Designing a minibinder against ribosomal protein L4

A glycine, the one residue without a side chain, sits in the loop joining a helix to a strand at this site on 50S ribosomal protein L4 from Staphylococcus aureus.

Target sequence: KMRRLALRSALSFKVQENGLTVVDAFNFEAPKTKELKNVLSTLEQPKKVLVVTENEDVNVELSARNIPGVQVTTAKGLNVLDITNADSLVITEAAANKVEEVLG

Starting binder, 75 residues: QSHGSSAARFIRVLLRRFIARMEEEGGEEAIREAMERGIRELRQKYPKSIARFLILIFRDAVEEAIAEFRRRRAQ

Here is the predicted structure of the unmutated complex.
């Protein structure tokens, strides 16, 4: 209960900073750093980015390894520290649904 | 390839409208109506799963704004 409230508060604050973007999905069949950089280049705050996927996605993680300032986590792994440290949060539609189920 | 949209910008617009209405007319009915209007706009703009997530965030921001408004009036 208290962890859920803290997480919800952190997400709300991030939204008020214009630091939340929702994407359909990445759909990577292999690591694709250039494609990931392309998606992230559309963000208003491109510095430190936290990417949230529904489940572990090795192709997204490997794609992000070569991009400075990008961290990848799952909906279940999402935590207050990572949200607070990020300048921008990018969440897939599937991850958003999972987070809502946990926090709702 | 999928591309994102900035949900945060839209929620900020909705929050500003909510706060403006609450400051102008701070009764419980007016606050409820302003919140419901924001929720309806989120449902109209986004797919159901995304709207539910964004509504969760919007409601939390609204509750904080209400608490802040009430603190100012209690002084």
């Amino acid at each position: 209960k208290m962890r859920r409230l803290a997480l919800r508060s952190a997400l709300s604050f991030k939204v008020q900073e214009n630091g939340l973007t929702v994407v359909d999905a990445f759909n990577f069949e292999a690591p694709k750093t250039k494609e990931l950089k392309n998606v992230l280049s559309t963000l208003e705050q491109p510095k430190k980015v936290l990417v949230v996927t529904e489940n572990e996605d090795v192709n997204v993680e490997l794609s992000a390894r070569n991009i400075p300032g990008v961290q990848v986590t799952t909906a279940k792994g999402l935590n207050v520290l990572d949200i607070t440290n990020a300048d921008s949060l990018v969440i897939t539609e599937a991850a958003a649904n999972k987070v809502e189920e946990v926090l709702g | 390839q999928s591309h994102g949209s900035s949900a945060a910008r839209f929620i900020r617009v909705l929050l500003r409208r909510f706060i403006a209405r609450m400051e102008e007319e701070g009764g419980e009915e007016a606050i409820r109506e302003a919140m419901e209007r924001g929720i309806r706009e989120l449902r109209q703009k986004y797919p159901k799963s995304i709207a539910r997530f964004l509504i969760l965030i919007f409601r939390d921001a609204v509750e904080e704004a209400i608490a802040e408004f009430r603190r100012r009036r209690a002084q």

All structures and binding outcomes here are computer predictions, and none has been measured. Each mutant is made from and compared with the current lead, the best design so far. Mutations always refer to the binder.

1. Problem: What does Ser6Asn/Ala8Ser/Ala61Leu do to the starting design? Solution: It is expected to enhance affinity greatly and becomes the current lead. A binder with no reliable placement now docks. Its Ser8, in the first helix, hydrogen-bonds to the backbone of target Gly19 and Leu20. Binder Asn6, in the strand, hydrogen-bonds to target Glu44, while binder Leu61, in the third helix, rests against target Ser12, Val15 and Gln16. Polar groups meet polar partners and leucine covers a valine, though no mutation can be credited alone.

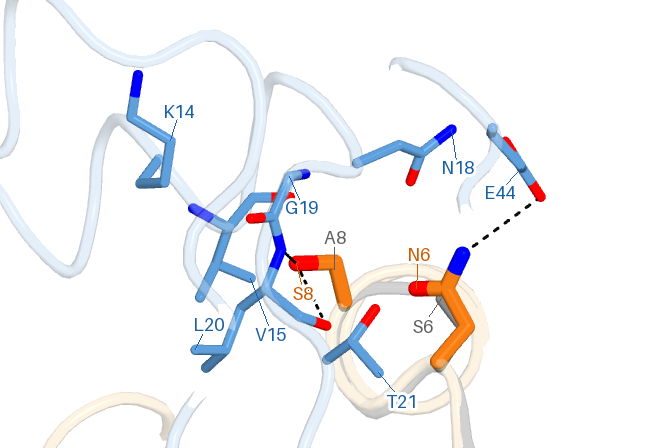
Ala8Ser and Ser6Asn near target Gly19, Leu20 and Glu44, with old side chains gray, new ones orange and target residues blue. Dashes in these pictures mark polar contacts in a single prediction; only those that persist from model to model count as bonds in the text.

2. Problem: How does Asn6Phe/Ser8Thr/Ile50Met fare? Solution: Expected affinity falls sharply, and the mutant is dropped. No dependable pose remains. Phenylalanine cannot replace asparagine's bond to target Glu44, threonine adds a methyl group beside the target loop, and methionine reshapes the third helix's contact with target Val22 and Glu93. Any of these could be responsible.

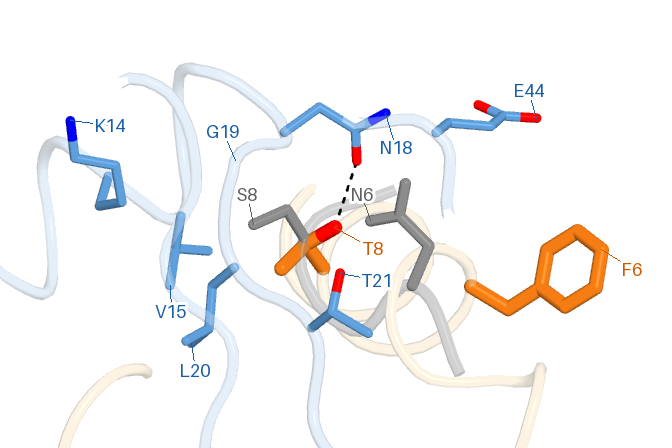
Ser8Thr and Asn6Phe beside target Gly19, Leu20 and Glu44.

3. Problem: What happens with Ser8Leu alone? Solution: A large reduction in affinity is expected, so serine stays. The binder can no longer be placed with confidence. Leucine lacks the hydroxyl that suits the target backbone at Gly19 and Leu20, and it is probably too bulky for the space beside target Val15 and Asn18.

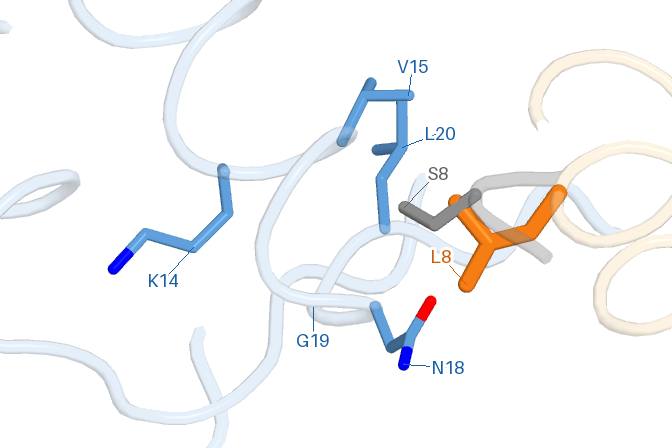
Ser8Leu with target Val15, Asn18, Gly19 and Leu20.

4. Problem: What follows from introducing lysines with Ser5Lys/Leu61Lys? Solution: The pair is expected to reduce affinity severely and is discarded. Docking becomes uncertain. Binder Ser5 pairs with target Val22 through the backbone, which lysine could also do in principle. Replacing binder Leu61 puts a charge beside nonpolar target Val15, a plausible cost that this pair does not isolate.

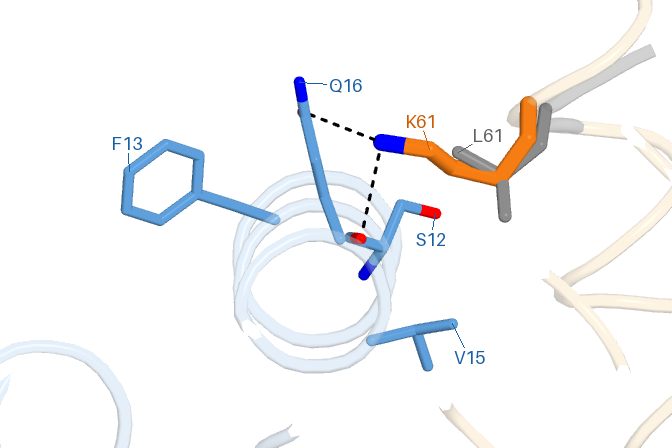
Leu61Lys near target Ser12, Val15 and Gln16.

5. Problem: What does Pro47Ser do in the loop before the third helix? Solution: The mutant is expected to enhance affinity and takes over as the current lead. Proline only leans on target Glu93, whereas serine hydrogen-bonds to it. Nearby binder Ser49 trades its own bond to that glutamate for packing. Position 47 may be the better place from which to offer the carboxylate a donor.

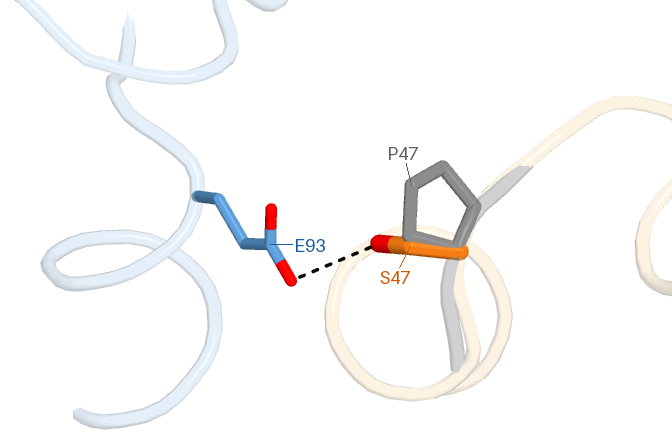
Pro47Ser beside target Glu93.

6. Problem: How does Ser8Tyr/Ile57Leu compare? Solution: Much weaker binding is expected, and neither mutation is kept. The binder loses its defined position. Tyrosine has a hydroxyl, but on a large ring that probably cannot fit against the target loop. Leucine may also sit differently from isoleucine against target Leu11 and Val15.

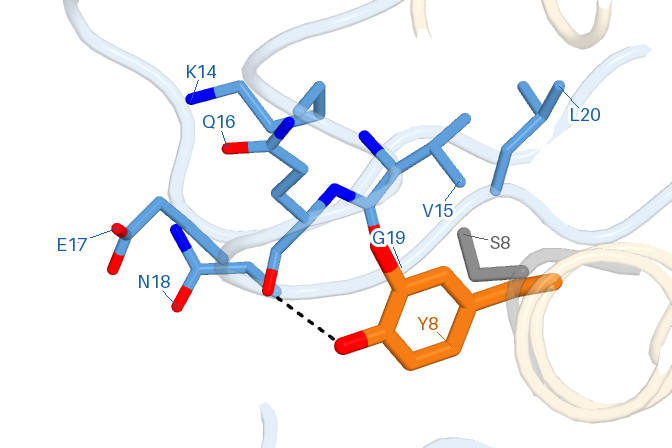
Ser8Tyr near target Val15, Asn18, Gly19 and Leu20.

7. Problem: What is the effect of Arg52Trp in the third helix? Solution: It is expected to reduce affinity greatly, so arginine remains. Tryptophan still lies against target Glu100 but cannot form arginine's salt bridge, and binder Phe53 shifts its contact from target Glu100 to Leu103. Packing alone seems a poor substitute for pairing with this charge.

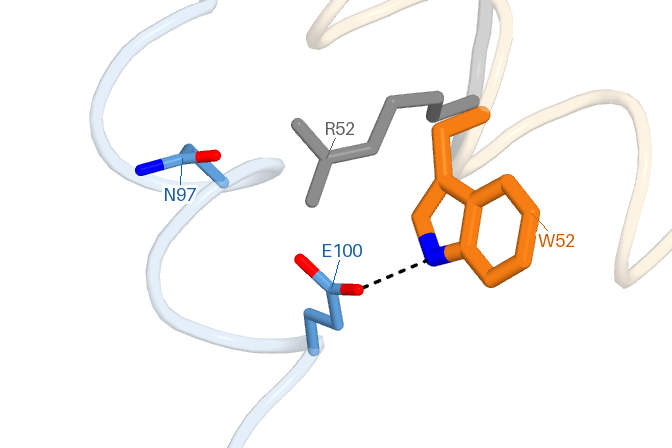
Arg52Trp with target Asn97 and Glu100.

8. Problem: What about the polar substitution Ser8Asn? Solution: Expected affinity drops steeply, and the current lead stands. Asparagine hydrogen-bonds to the backbone of target Asn18 and Leu20, but serine's contacts with target Val15 and Gly19 disappear. Binder residues 7 and 8 also lose their backbone pairing with target Leu20. The larger side chain probably pushes the chains out of alignment.

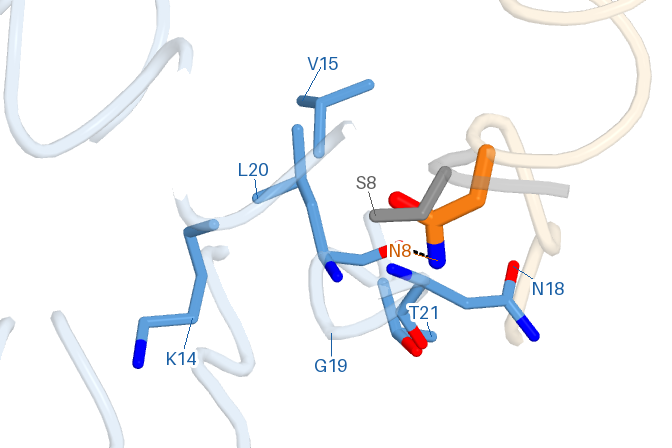
Ser8Asn beside target Asn18, Gly19 and Leu20.

9. Problem: What does Gln1Arg do at the binder's tip? Solution: Affinity is expected to stay about the same, and the mutation is not adopted. Glutamine only grazes target Glu35, and arginine finds no lasting partner despite its complementary charge. A backbone hydrogen bond from binder His3 to target Asp24 is lost with little apparent cost.

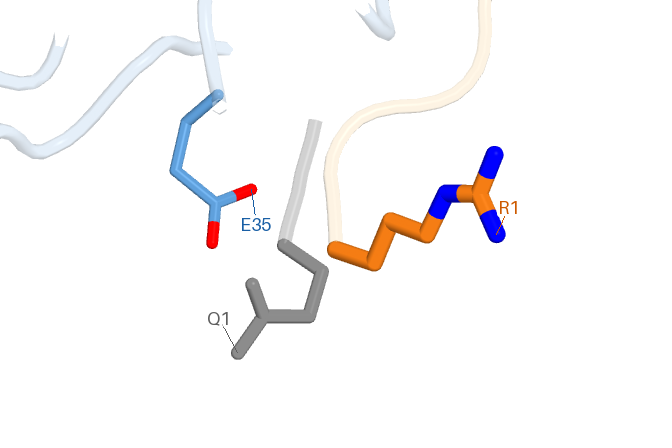
Gln1Arg near target Glu35.

10. Problem: How does Phe53Tyr/Ile57Val/Leu61Met perform along the third helix? Solution: It is set aside, with a large expected loss of affinity. No convincing pose is found. Binder Phe53 normally nestles among target Leu11, Ile91, Ala96, Val99 and Glu100, a mostly nonpolar pocket where a hydroxyl may be unwelcome. Valine shortens the reach toward target Leu11 and Val15, and methionine is more flexible than leucine, so the cause may be shared.

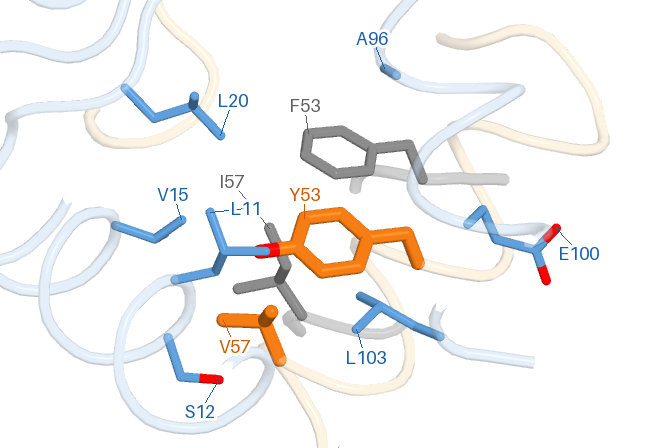
Phe53Tyr and Ile57Val with target Leu11, Val15, Ala96 and Glu100.

11. Problem: What comes of Gly4Phe/Ala7Gly/Phe53Ser? Solution: These mutations are expected to reduce affinity drastically and go no further. The binder adopts another pose, in which none of the new residues keeps hold of the target. Binder Ala7's packing on target Leu20 and Val22 is gone, as is the ring that fills the pocket. Removing nonpolar surface at both places may explain the move.

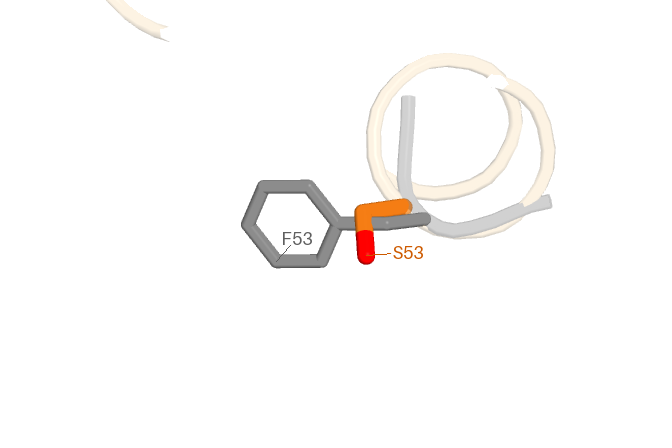
Phe53Ser, with the old binder laid onto the new pose and no target residue close enough to draw.

12. Problem: What does Phe53Leu/Asp60Pro do to the third helix? Solution: Far lower affinity is expected, leaving the current lead in place. Leucine touches target Ala96 and Glu100 but misses Leu11, Ile91 and Val99. Proline removes aspartate's salt bridge to target Arg8 and may distort the helix. Both an underfilled pocket and the lost charge pair could contribute.

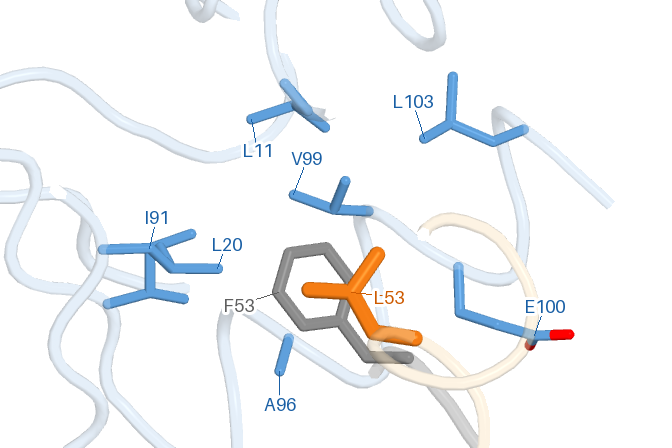
Phe53Leu among target Leu11, Ile91, Ala96, Val99 and Glu100.

13. Problem: What happens with Val13Pro in the first helix? Solution: Enhanced affinity is expected, making this the current lead. Neither residue has a persistent target contact. Binder Ser8 gains a hydrogen bond to the backbone of target Val15, while binder Ala7 and Ser8 give up packing on target Val22 and Leu20, respectively. Proline may adjust the helix, but the contacts do not clearly explain the gain.

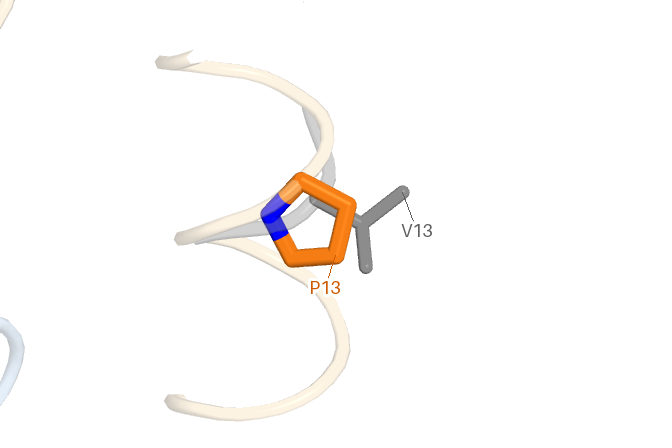
Val13Pro, with no target residue close enough to draw.

14. Problem: How does Asn6Val/Tyr46His/Arg52Lys measure up? Solution: The combination is expected to reduce affinity greatly and is not retained. Lysine preserves the salt bridge to target Glu100, and binder position 6 only brushes the target before and after. Histidine, however, loses tyrosine's loop contact with target Val22, and binder Arg12 loses its hydrogen bonds to target Gln16 and Asn18. The uncovered valine is one possible cause.

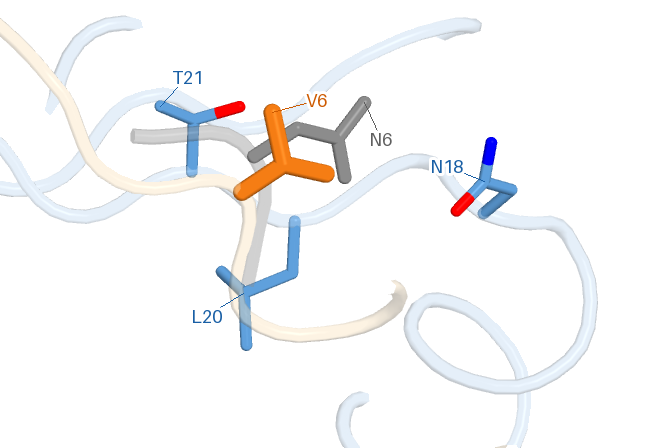
Asn6Val near target Asn18, Leu20 and Thr21.

15. Problem: What results from Gly4Val/Arg12Leu? Solution: The pair is expected to enhance affinity and is carried forward as the current lead. Valine gives the binder strand a side chain that packs against target Val39. Leucine, in the first helix, keeps contact with target Val15 and Gln16 while surrendering arginine's hydrogen bonds. Binder Asn6 regains its bond to target Glu44. Added nonpolar contact probably helps, though the mutations' shares are unknown.

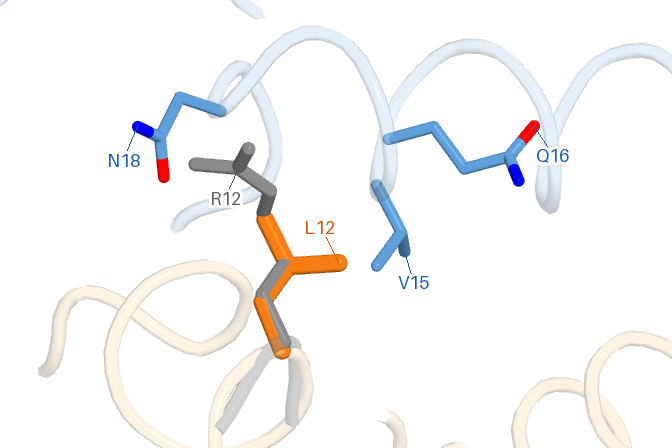
Arg12Leu with target Val15, Gln16 and Asn18.

16. Problem: What is the outcome of Leu12Gln/Leu56Glu/Leu61Val? Solution: Expected affinity is greatly reduced, so the leucines stay. Glutamine hydrogen-bonds to the backbone of target Val15 and Gln16, but neither it nor the new valine packs against Val15. In the third helix, glutamate forms a salt bridge with target Arg8, yet loses leucine's contact with target Leu103 and approaches the like charge of target Glu100. The new polar bonds apparently cannot offset these costs.

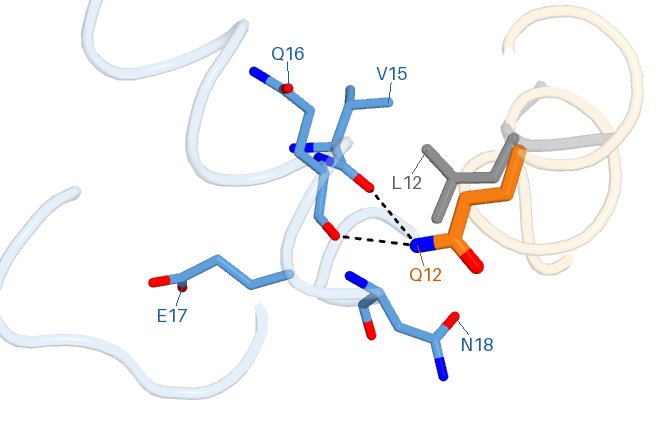
Leu12Gln beside target Val15, Gln16 and Asn18.

17. Problem: What if Phe53Leu/Ile57Phe moves the aromatic ring one helical turn? Solution: This is expected to reduce affinity, and the current lead holds. Binder Phe57 keeps isoleucine's contacts with target Leu11 and Val15 and extends to Ser12, Leu20 and Leu103. Binder Leu53, however, again misses target Leu11 and Ile91. The relocated ring seems to compensate only partly for the one removed from the pocket.

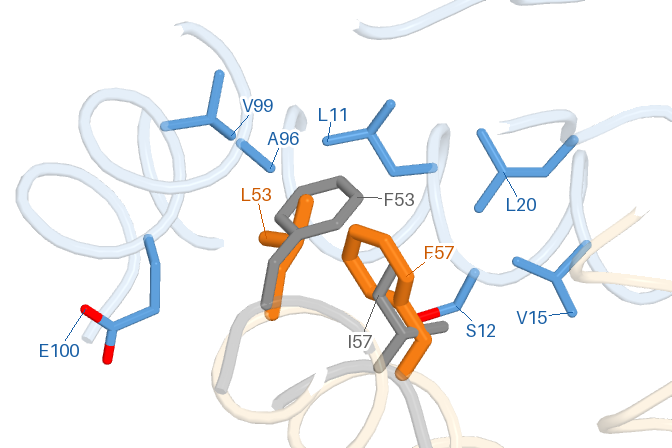
Phe53Leu and Ile57Phe with target Leu11, Val15, Leu20, Ala96 and Val99.

18. Problem: What does Ser2Asn do in the binder's opening loop? Solution: Expected affinity is essentially unchanged, and serine is kept. Both residues hydrogen-bond to the backbone of target Ala25. Asparagine also touches target Val23 and Val39, but a polar amide may gain little from these nonpolar neighbors.

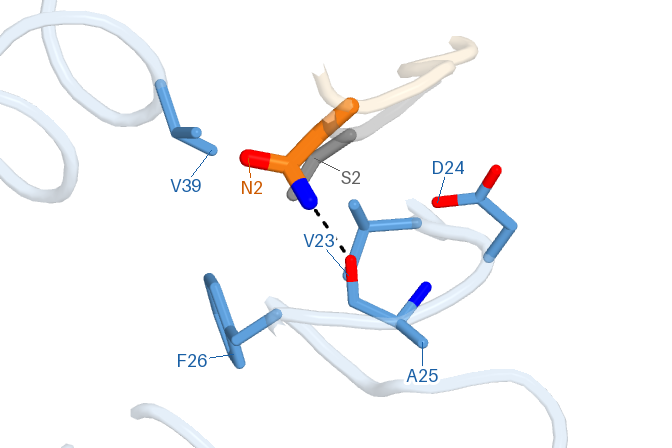
Ser2Asn near target Val23, Ala25 and Val39.

19. Problem: How does the acidic substitution Ser8Glu fare? Solution: A large fall in affinity is expected, and it is not taken up. Glutamate retains a hydrogen bond to the backbone of target Leu20, but the backbone pairing there is lost, along with the bonds to target Val15 and Gly19. Binder Tyr46 and Leu61 also release target Val22 and Val15. Again, the space seems to need a small hydrogen-bond donor.

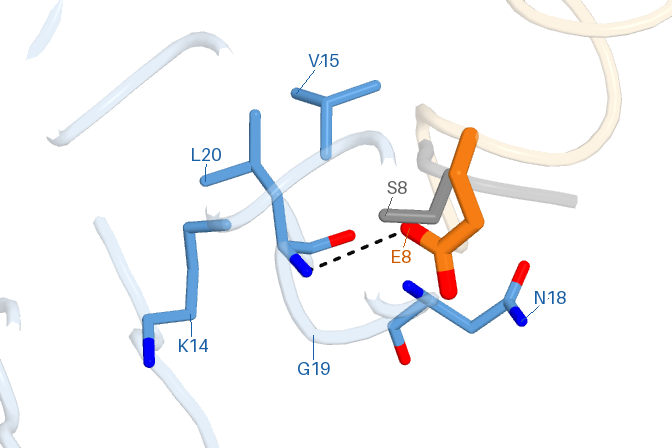
Ser8Glu with target Val15, Asn18, Gly19 and Leu20.

The best design overall is mutant 15, which carries Gly4Val/Ser6Asn/Ala8Ser/Arg12Leu/Val13Pro/Pro47Ser/Ala61Leu. It has a confidently modelled interface and is expected to bind far more strongly than the starting design.

Final sequence: QSHVSNASRFILPLLRRFIARMEEEGGEEAIREAMERGIRELRQKYSKSIARFLILIFRDLVEEAIAEFRRRRAQ

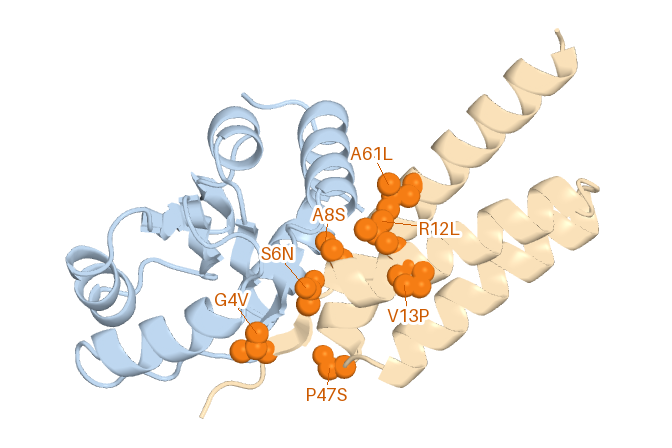
The final complex, with the target pale blue, the binder pale orange and side chains that differ from the start as orange spheres.

The predictions favor a binder whose backbone pairs with target Leu20, Val22 and Asp24, with serine at binder position 8 bonding to the backbone around target Gly19. Every replacement tried for that serine is expected to reduce affinity greatly, including leucine, asparagine and glutamate on their own.

They also favor nonpolar cover: binder Phe53 in the pocket lined by target Leu11, Ile91, Ala96 and Val99; binder Leu12, Ile57 and Leu61 around target Val15; binder Tyr46 and Ile50 on target Val22; and binder Val4 and Leu56 on target Val39 and Leu103, respectively. This evidence comes from combined mutations, so individual preferences are less certain. Around these patches, the favored design pairs binder Arg52 with target Glu100, binder Asp60 with target Arg8, and binder Ser47 with target Glu93. Binder Pro13 appears to help indirectly, while the changes tried at positions 1 and 2 matter little.

The predictions argue against crowding binder position 8, shrinking Phe53, removing the positive charge facing target Glu100, and trading the leucines' packing for polar contacts.